# Varying a nanobody against a DUF2255 family protein

The starting design was a 123-residue nanobody that sat against a DUF2255 family protein from Actinomycetes, touching it with all three binding loops, CDR1, CDR2 and CDR3. The structures and binding changes described here were computed, and none was checked by experiment.

Target sequence: MTPEELTLVCAAEELEIAARRWTPIWVVCVGAHPYVRSWYRRDTGWFAHVLKAGRAAVRVPGLQIDVTVEDIGALPAGLRSDIDAAYRTKYGRYGAGGVGPMVTDAAAATTLRLS

Starting nanobody: EVQLVESGGGLVQPGGSLRLSCAASGFTFSLYSMSWVRQAPGKGLEWIGRIAARGTTFYNPSLKSLVTISRDNSKNTLYLQMNSLRAEDTATYYCARYYLPPGYGDEDDPEYWGQGTTVTVSS

Computed backbone of the complex, before any changes:
Amino acid sequence: MTPEELTLVCAAEELEIAARRWTPIWVVCVGAHPYVRSWYRRDTGWFAHVLKAGRAAVRVPGLQIDVTVEDIGALPAGLRSDIDAAYRTKYGRYGAGGVGPMVTDAAAATTLRLS
Amino acid sequence: EVQLVESGGGLVQPGGSLRLSCAASGFTFSLYSMSWVRQAPGKGLEWIGRIAARGTTFYNPSLKSLVTISRDNSKNTLYLQMNSLRAEDTATYYCARYYLPPGYGDEDDPEYWGQGTTVTVSS
């Protein structure tokens, strides 16, 4: 992922990820990497499909690229804390009912790094 | 109570244009991603596109040149502009609301649907 691509991905309000279909999800960035989470389930839907493949097409306005998907669910506490903070900063305006589901222990266990 | 009410459907000639509206109530419209979906007679659902809370749009590539999705958060209204209509665009058109946050992982992604408005494209 080029620096220009990273800039577009990290700035996007929503990212679409191609599993069985294009699925809108939230995206945050920590350091040089985008991260995404499933707030619902690991074993079905877009999360299970892209995790099994290890790769996915993603798109944001002005960009569609293929990325590698890495499951980093058993994160060091420092990185987990930074990713949670990134969600609260980027999406806190949606209220606790919006951002809260993204920063639970269950959601953190579904953290994928895109590269 | 969440309500989505589509309007603006009707008969239009091939090559014509039409703007559909979806009036939303019972929730904070400005926080939710919305979509338009259509169903032609005897066919399955076809996703048209999505508009995020702040106005970012994503479209079905096969329809992108024909449609524009917009929203007016101050009026709680979602819009679909359709141009250069063809007989194959005859369908019932639905607006739909996604979950918050987006990315609900099950096959039943939109949480609420309108009742639809019918567009007929015929000479």
């Amino acid at each position: 992922m080029t620096p220009e691509e990273l800039t577009l991905v990290c700035a996007a309000e929503e990212l679409e990820i191609a599993a069985r279909r294009w699925t809108p999800i939230w995206v945050v960035c920590v350091g040089a990497h985008p991260y995404v989470r499933s707030w619902y389930r690991r074993d079905t839907g877009w999360f299970a499909h892209v995790l099994k493949a290890g790769r996915a097409a993603v798109r944001v306005p002005g960009l569609q690229i293929d990325v590698t998907v890495e499951d980093i669910g058993a994160l060091p506490a420092g990185l987990r804390s930074d990713i949670d903070a990134a969600y609260r900063t980027k999406y806190g305006r949606y209220g606790a009912g919006g951002v809260g589901p993204m920063v639970t222990d269950a959601a953190a266990a579904t953290t994928l790094r895109l590269s | 109570e969440v309500q989505l009410v589509e309007s603006g459907g009707g008969l239009v000639q091939p090559g014509g244009s039409l703007r559909l509206s979806c009036a939303a109530s019972g929730f904070t419209f400005s926080l939710y991603s919305m979509s338009w979906v259509r169903q032609a007679p005897g066919k399955g659902l076809e996703w048209i596109g999505r508009i995020a809370a702040r106005g970012t749009t994503f479209y079905n590539p096969s329809l992108k040149s024909l449609v524009t999705i917009s929203r007016d958060n101050s009026k709680n209204t979602l819009y679909l502009q359709m141009n250069s209509l063809r007989a194959e665009d005859t369908a019932t058109y639905y607006c739909a609301r996604y979950y918050l946050p987006p990315g609900y992982g099950d096959e039943d992604d939109p949480e609420y649907w309108g009742q639809g408005t019918t567009v007929t494209v015929s000479s």

Numbering runs sequentially along each chain, with no antibody scheme. In CDR2, the binder's Arg50 formed salt bridges with the target's Glu14 and Glu16, while binder residues 53 and 54 met the target's Glu13. CDR3 laid residues 100 to 104 across a largely nonpolar surface that included the target's Pro24, Trp26 and Trp39, and the binder's Glu107 paired with the target's Arg20. CDR1 touched the target's Glu14 and Tyr94.

Each step made two swaps in the working design, the best nanobody so far, and was compared with it. Every outcome therefore belongs to a pair.

Step 1. R54L and P101I were predicted to improve binding and were carried forward. In CDR2, Leu54 gave up a salt bridge to the target's Glu13 but kept the backbone hydrogen bond, and removed a positive charge beside the target's Arg93. In CDR3, Ile101 covered the same nonpolar patch as proline, though a backbone bond to the target's Trp39 disappeared. Less repulsion, a better fit or both may have helped.

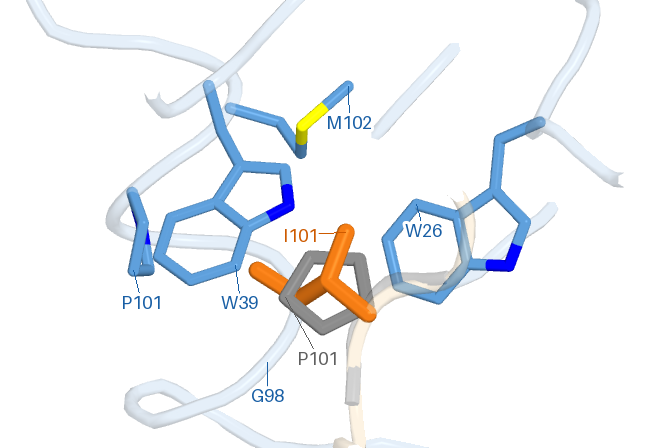
P101I, with the old side chain gray, the new one orange, and target residues including Trp26, Trp39 and Met102 blue. Here and below, any dashes link polar atoms that lie close in one sampled model; the text follows the consensus of the predictions, so the two can differ.

Step 2. L54K with E107Y was predicted to impair binding, and was dropped. Lys54 put a positive charge back near the target's Arg93 and lost its backbone bond to the target's Glu13. Tyr107 still leaned on the target's Arg21, but could not replace glutamate's salt bridges to that residue and neighboring Arg20. Both swaps plausibly worsened the charge match.

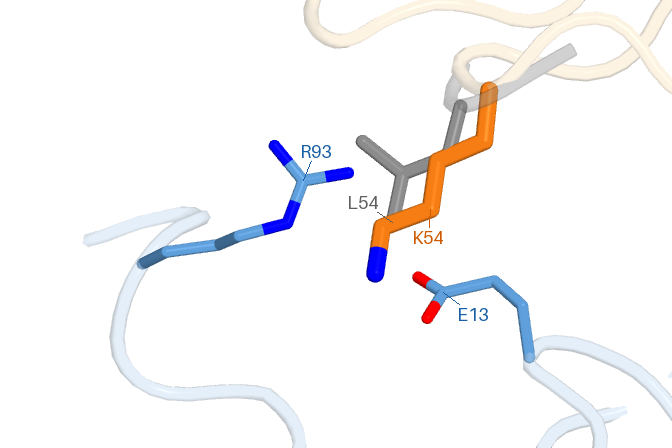
L54K beside the target's Glu13 and Arg93.

Step 3. F58Y and Y104S were predicted to diminish binding sharply. Phe58 had rested against the target's Glu16, and Tyr104 against the target's Trp39 and Tyr40. The discarded variant could not be placed reliably, so its contacts are unknown. Losing an aromatic ring at 104 may have hurt, as may adding a hydroxyl at 58.

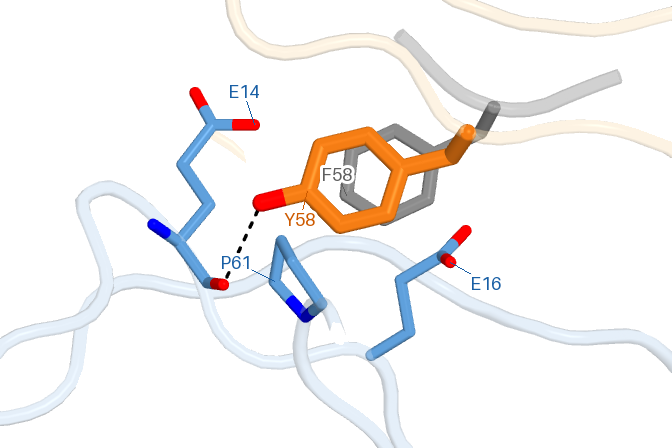
F58Y near the target's Glu14, Glu16 and Pro61.

Step 4. Together, P102M and E107Q were predicted to impair binding severely, and neither was kept. The binder's Pro102 had nestled against the target's Glu14, Pro24, Ile25 and Trp26. No dependable model of the new complex emerged, but methionine would lack proline's rigidity, and glutamine the charge that had attracted the target's Arg20 and Arg21.

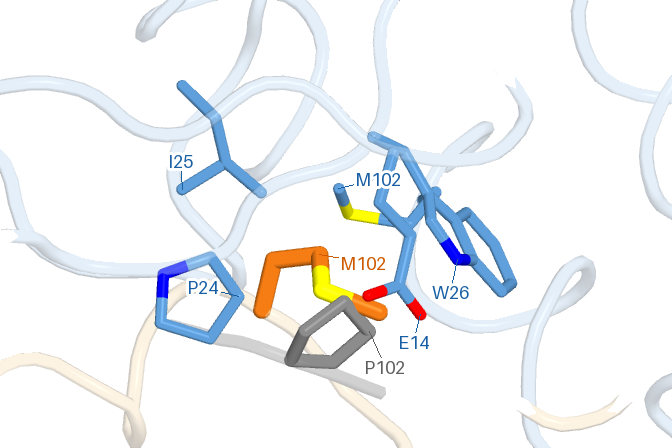
P102M among the target's Glu14, Pro24, Ile25 and Trp26.

Step 5. R50I and I101S were predicted to diminish binding greatly, leaving the working design unchanged. The variant's position on the target was uncertain. Ile50 could not have kept arginine's salt bridge to the target's Glu14, and small, polar Ser101 was presumably a poor partner for the target's Trp26, Trp39 and Met102.

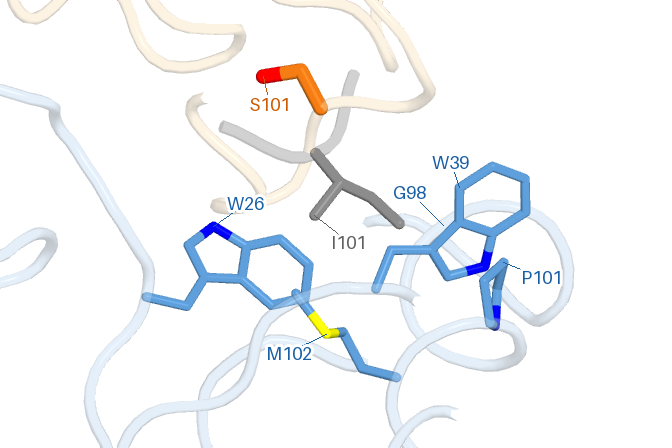
I101S facing the target's Trp26, Trp39, Gly98, Pro101 and Met102.

Step 6. I101V plus Y104W was predicted to impair binding and was set aside. Valine, one carbon smaller than isoleucine, no longer reached the target's Pro101 and Met102. Trp104 met the target's Trp39 and Tyr40 as tyrosine had, finding no new partner. Thinner packing at 101 is one possible explanation.

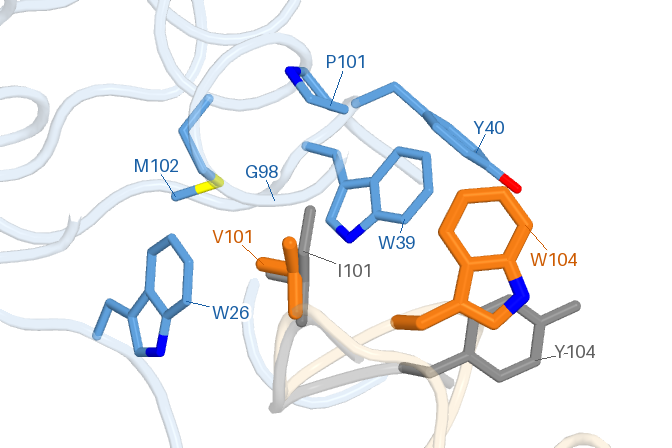
I101V and Y104W with the target's Trp26, Trp39, Tyr40 and Met102.

Step 7. F58W and E107N were predicted to boost binding strongly, and both joined the working design. Where phenylalanine had touched only the target's Glu16, the broader Trp58 also spanned the target's Arg59, Val60 and Pro61. Asn107 surrendered both salt bridges while retaining a backbone hydrogen bond with the target's Arg21. The wider packing may have helped, and those bridges were evidently dispensable in this combination.

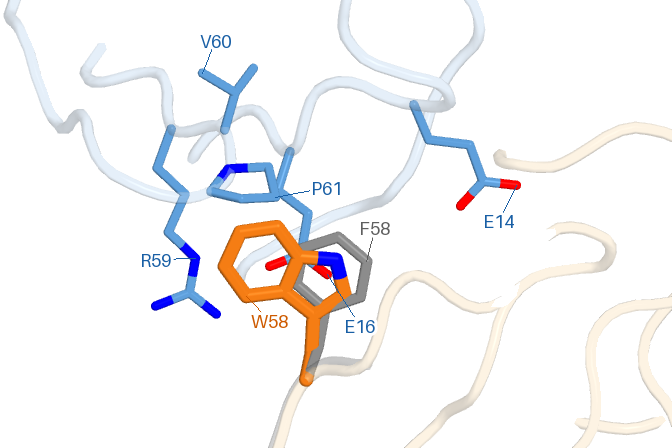
F58W against the target's Glu16, Arg59, Val60 and Pro61.

Step 8. W58F and D109E were predicted to impair binding heavily and were rejected. The smaller ring at 58 again reached only the target's Glu16. In CDR3, Asp109 had formed a salt bridge with the target's Arg21, whereas the longer Glu109 found no lasting partner. Conserving a charge did not conserve its interaction.

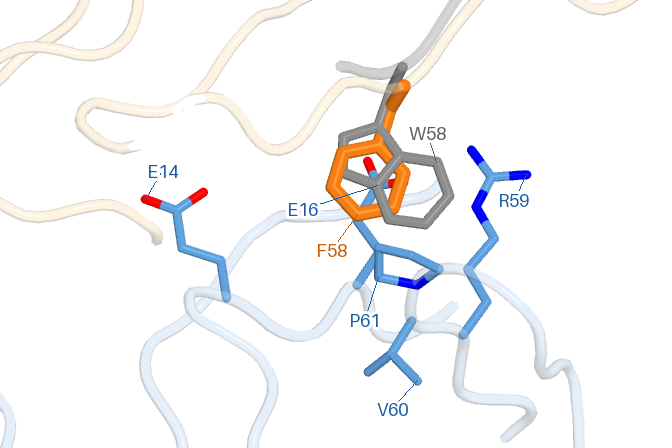
W58F alongside the target's Glu16, Arg59, Val60 and Pro61.

Step 9. Y99P and D108N were predicted to leave binding about the same, so the working design stood. Pro99 lost tyrosine's contact with the target's Trp39, while Asn108 lay against the target's Pro24 as aspartate had. Unless opposing effects cancelled, neither the ring at 99 nor the charge at 108 mattered much.

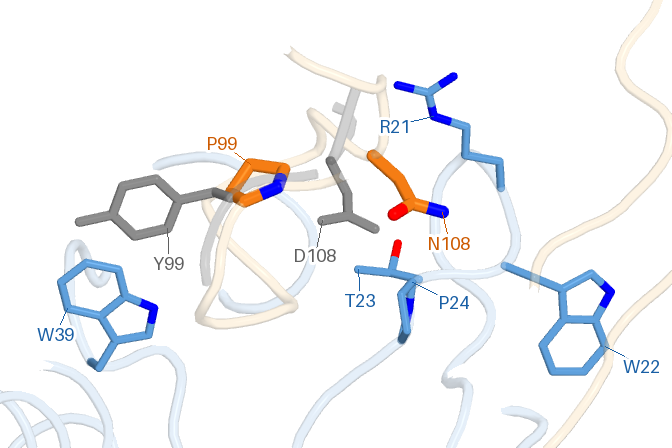
Y99P and D108N near the target's Thr23, Pro24 and Trp39.

Step 10. G55A with D108A was predicted to diminish binding steeply and was not retained. Ala108 lost the packing on the target's Pro24. Binder position 55 only grazed the target's Glu13 before and after, but neighboring Thr56 lost its backbone bond to that glutamate. Glycine permits backbone shapes that alanine resists, so CDR2 may have been strained.

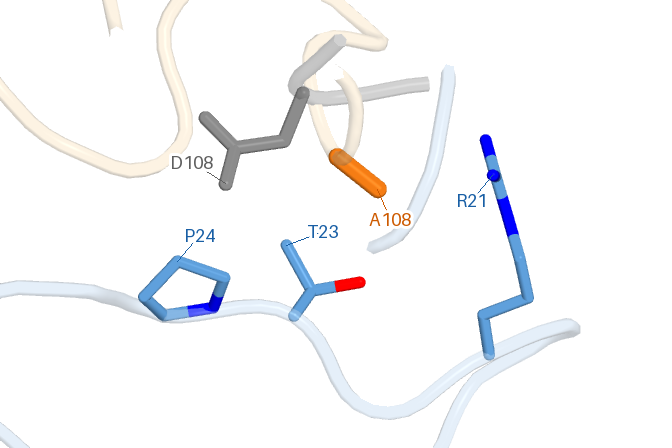
D108A beside the target's Arg21, Thr23 and Pro24.

Step 11. L54E and I101L were predicted to impair binding greatly, and both were dropped. Glu54 brought a negative charge up to the target's Glu13, which lost its hydrogen bonds with binder residues 53, 54 and 56. Leu101 kept the same partners as isoleucine. The contacts suggest charge repulsion, although a cost from leucine's different branching cannot be excluded.

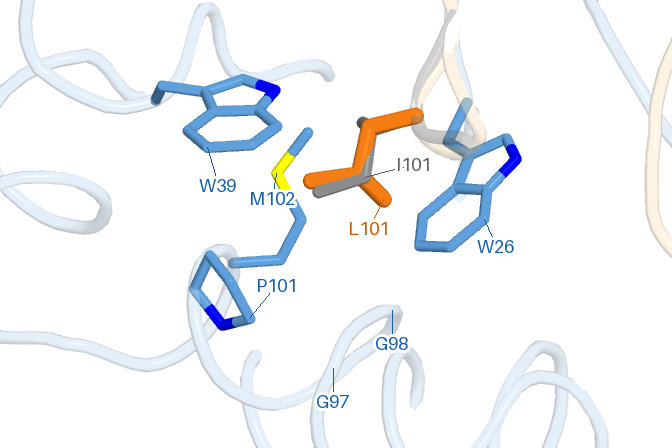
I101L amid the target's Trp26, Trp39, Gly98 and Pro101.

Step 12. L54Y and N107Y were predicted to diminish binding and went no further. Tyr54 gained a hydrogen bond to the target's Arg93, and Tyr107 spread over the target's Ala19, Arg20, Arg21, Gly45 and Trp46. However, binder residues 53, 54 and 56 again lost their bonds to the target's Glu13, which perhaps outweighed the added packing.

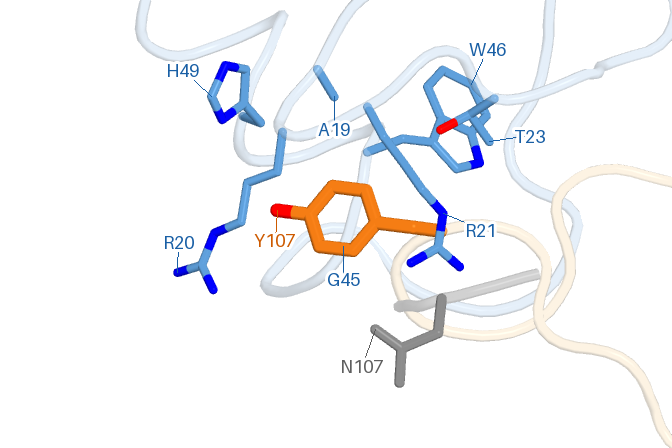
N107Y with the target's Ala19, Arg20, Arg21, Gly45 and Trp46.

Step 13. The CDR2 swaps A53R and T56Y were predicted to impair binding severely and were discarded. Arg53 gained a salt bridge to the target's Glu13 and a hydrogen bond to its Tyr94, but sat near its positive Arg93. Tyr56 still touched the target's Pro61 without making threonine's bonds to Glu13, and the backbone bonds from binder residues 53 and 54 also vanished. The salt bridge was apparently a poor substitute for that network.

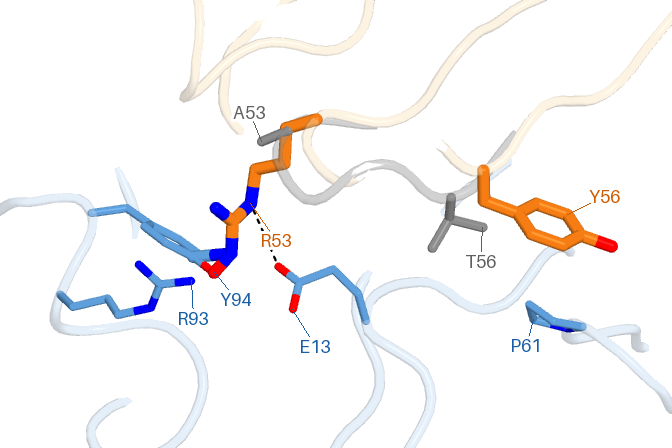
A53R and T56Y around the target's Glu13, Pro61, Arg93 and Tyr94.

Step 14. L54R plus D106H was predicted to diminish binding, so the working design stayed. Arg54 restored the like-charge pairing with the target's Arg93. In CDR3, His106 had a backbone bond with the target's Gly45 but lacked aspartate's hydrogen bond and packing with the target's Thr44. Either change could have contributed.

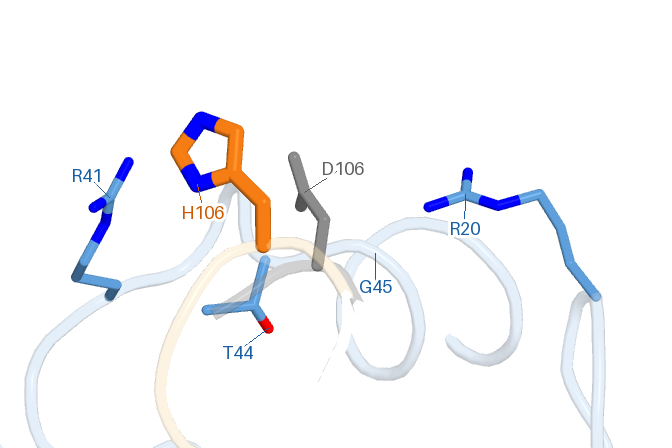
D106H near the target's Arg20, Arg41, Thr44 and Gly45.

Step 15. A53W and L54K were predicted to impair binding sharply and were left behind. Both positions kept their backbone bonds to the target's Glu13, and Trp53 added packing against that residue and the target's Arg93. Although the binder's Tyr99 slipped off the target's Trp39, the contacts do not explain so large a decline.

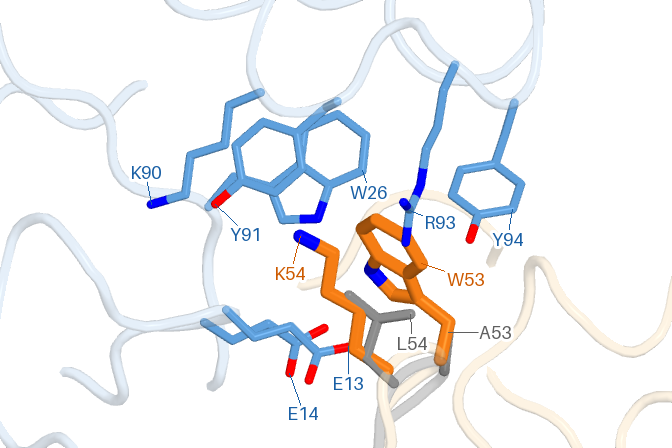
A53W and L54K beside the target's Glu13, Arg93 and Tyr94.

Step 16. R50S with L100I was predicted to diminish binding greatly and was not adopted. Arg50 had engaged the target's Glu14 and Pro24, and Leu100 the target's Tyr94. The variant yielded no trustworthy bound arrangement. Serine may have been too short to reach its partners, or isoleucine's branching may have disturbed CDR3.

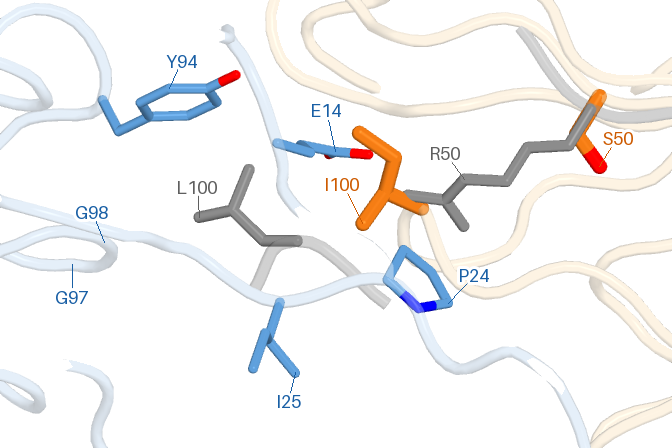
R50S and L100I, overlaid on the working design's pose, with the target's Glu14, Pro24 and Tyr94.

Step 17. R50Y and D108N were predicted to improve binding and entered the working design. Tyr50 replaced the salt bridge to the target's Glu14 with a hydrogen bond and stayed against the target's Pro24. Asn108 shifted from that proline to the target's Thr23, and the binder's Ala52 gained contact with the target's Glu13. Since D108N had been part of a neutral pair in step 9, tyrosine seems the likelier contributor, though it was never tested alone.

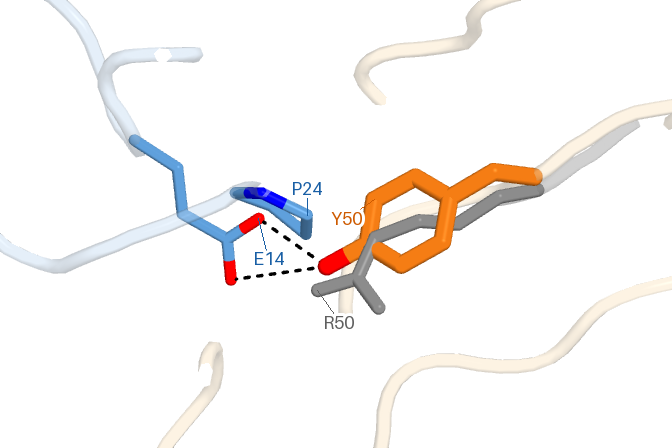
R50Y next to the target's Glu14 and Pro24.

Step 18. S30W and N107W were predicted to impair binding, and neither was kept. In CDR1, Trp30 pressed on the target's Arg93, which serine had hardly reached. Trp107 covered a broad patch around the target's Trp46 but lost asparagine's hydrogen bond to the target's Arg20. The binder's Thr56 also lost its backbone bond to the target's Glu13. Extra bulk may again have displaced useful polar contacts.

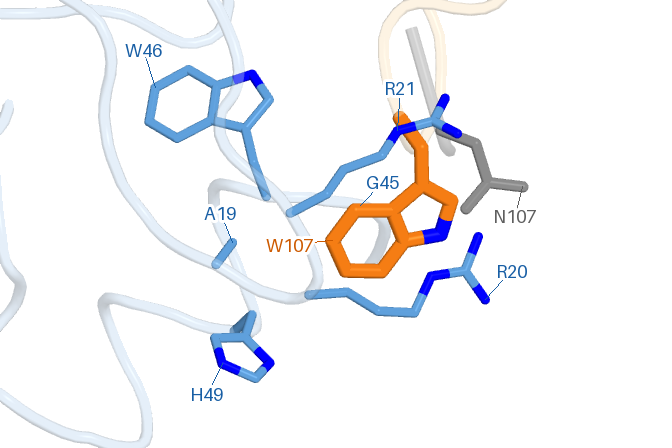
N107W among the target's Ala19, Arg20, Gly45, Trp46 and His49.

Step 19. W58F with N107D was predicted to diminish binding and was set aside. Asp107 formed a salt bridge with the target's Arg20 in place of a hydrogen bond, while Phe58 let go of the target's Arg59, Val60 and Pro61. As in steps 7 and 8, the design with Trp58 fared better, suggesting that its reach mattered.

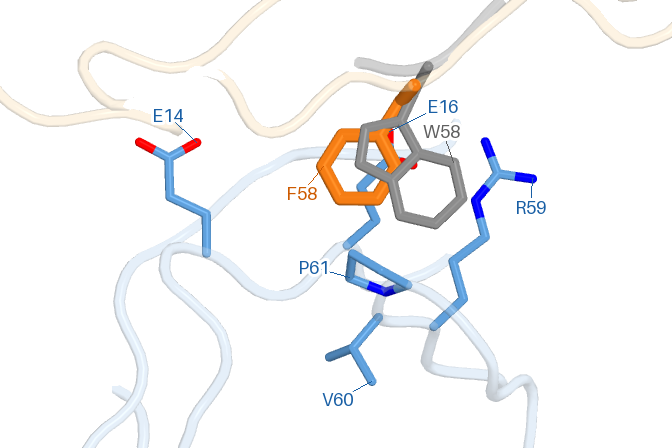
W58F with the target's Glu16, Arg59, Val60 and Pro61.

The best design overall came from step 17. It carried R50Y, R54L, F58W, P101I, E107N and D108N, and was predicted to bind far better than the start.

Final nanobody: EVQLVESGGGLVQPGGSLRLSCAASGFTFSLYSMSWVRQAPGKGLEWIGYIAALGTTWYNPSLKSLVTISRDNSKNTLYLQMNSLRAEDTATYYCARYYLIPGYGDNNDPEYWGQGTTVTVSS

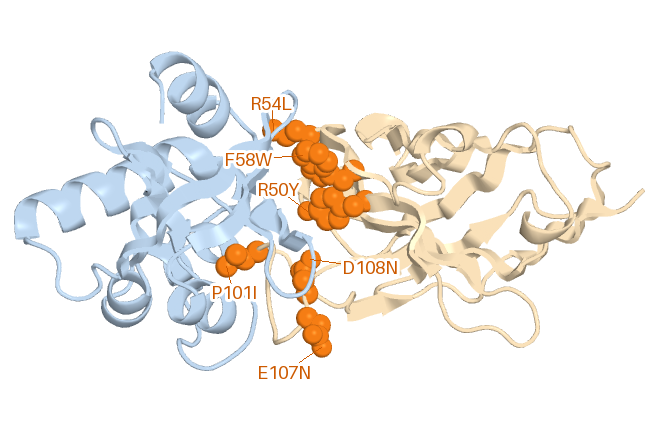
The final complex, with the target pale blue, the binder pale orange and the side chains that differ from the start as orange spheres.

What this target wants has to be inferred from paired swaps, but patterns recurred. In CDR2, the predictions favored a broad tryptophan at 58 over the target's Glu16 and Arg59 to Pro61, and a side chain at 50 able to reach the target's Glu14 and Pro24, preferably tyrosine. They also favored uncharged leucine at 54, between the target's oppositely charged Glu13 and Arg93, with small Ala53, Gly55 and Thr56 completing the loop that hydrogen-bonded to that glutamate.

In CDR3, the predictions favored Ile101, Pro102 and Tyr104 on the nonpolar surface around the target's Trp26 and Trp39. Short polar residues suited the rest: Asp106 by the target's Thr44, and Asn107, Asn108 and Asp109 along the target's Arg20 to Thr23. They weighed against either charge at 54, bulk at 53, smaller side chains at 101, large rings at 107, and extra packing gained at the expense of hydrogen bonds to the target's Glu13.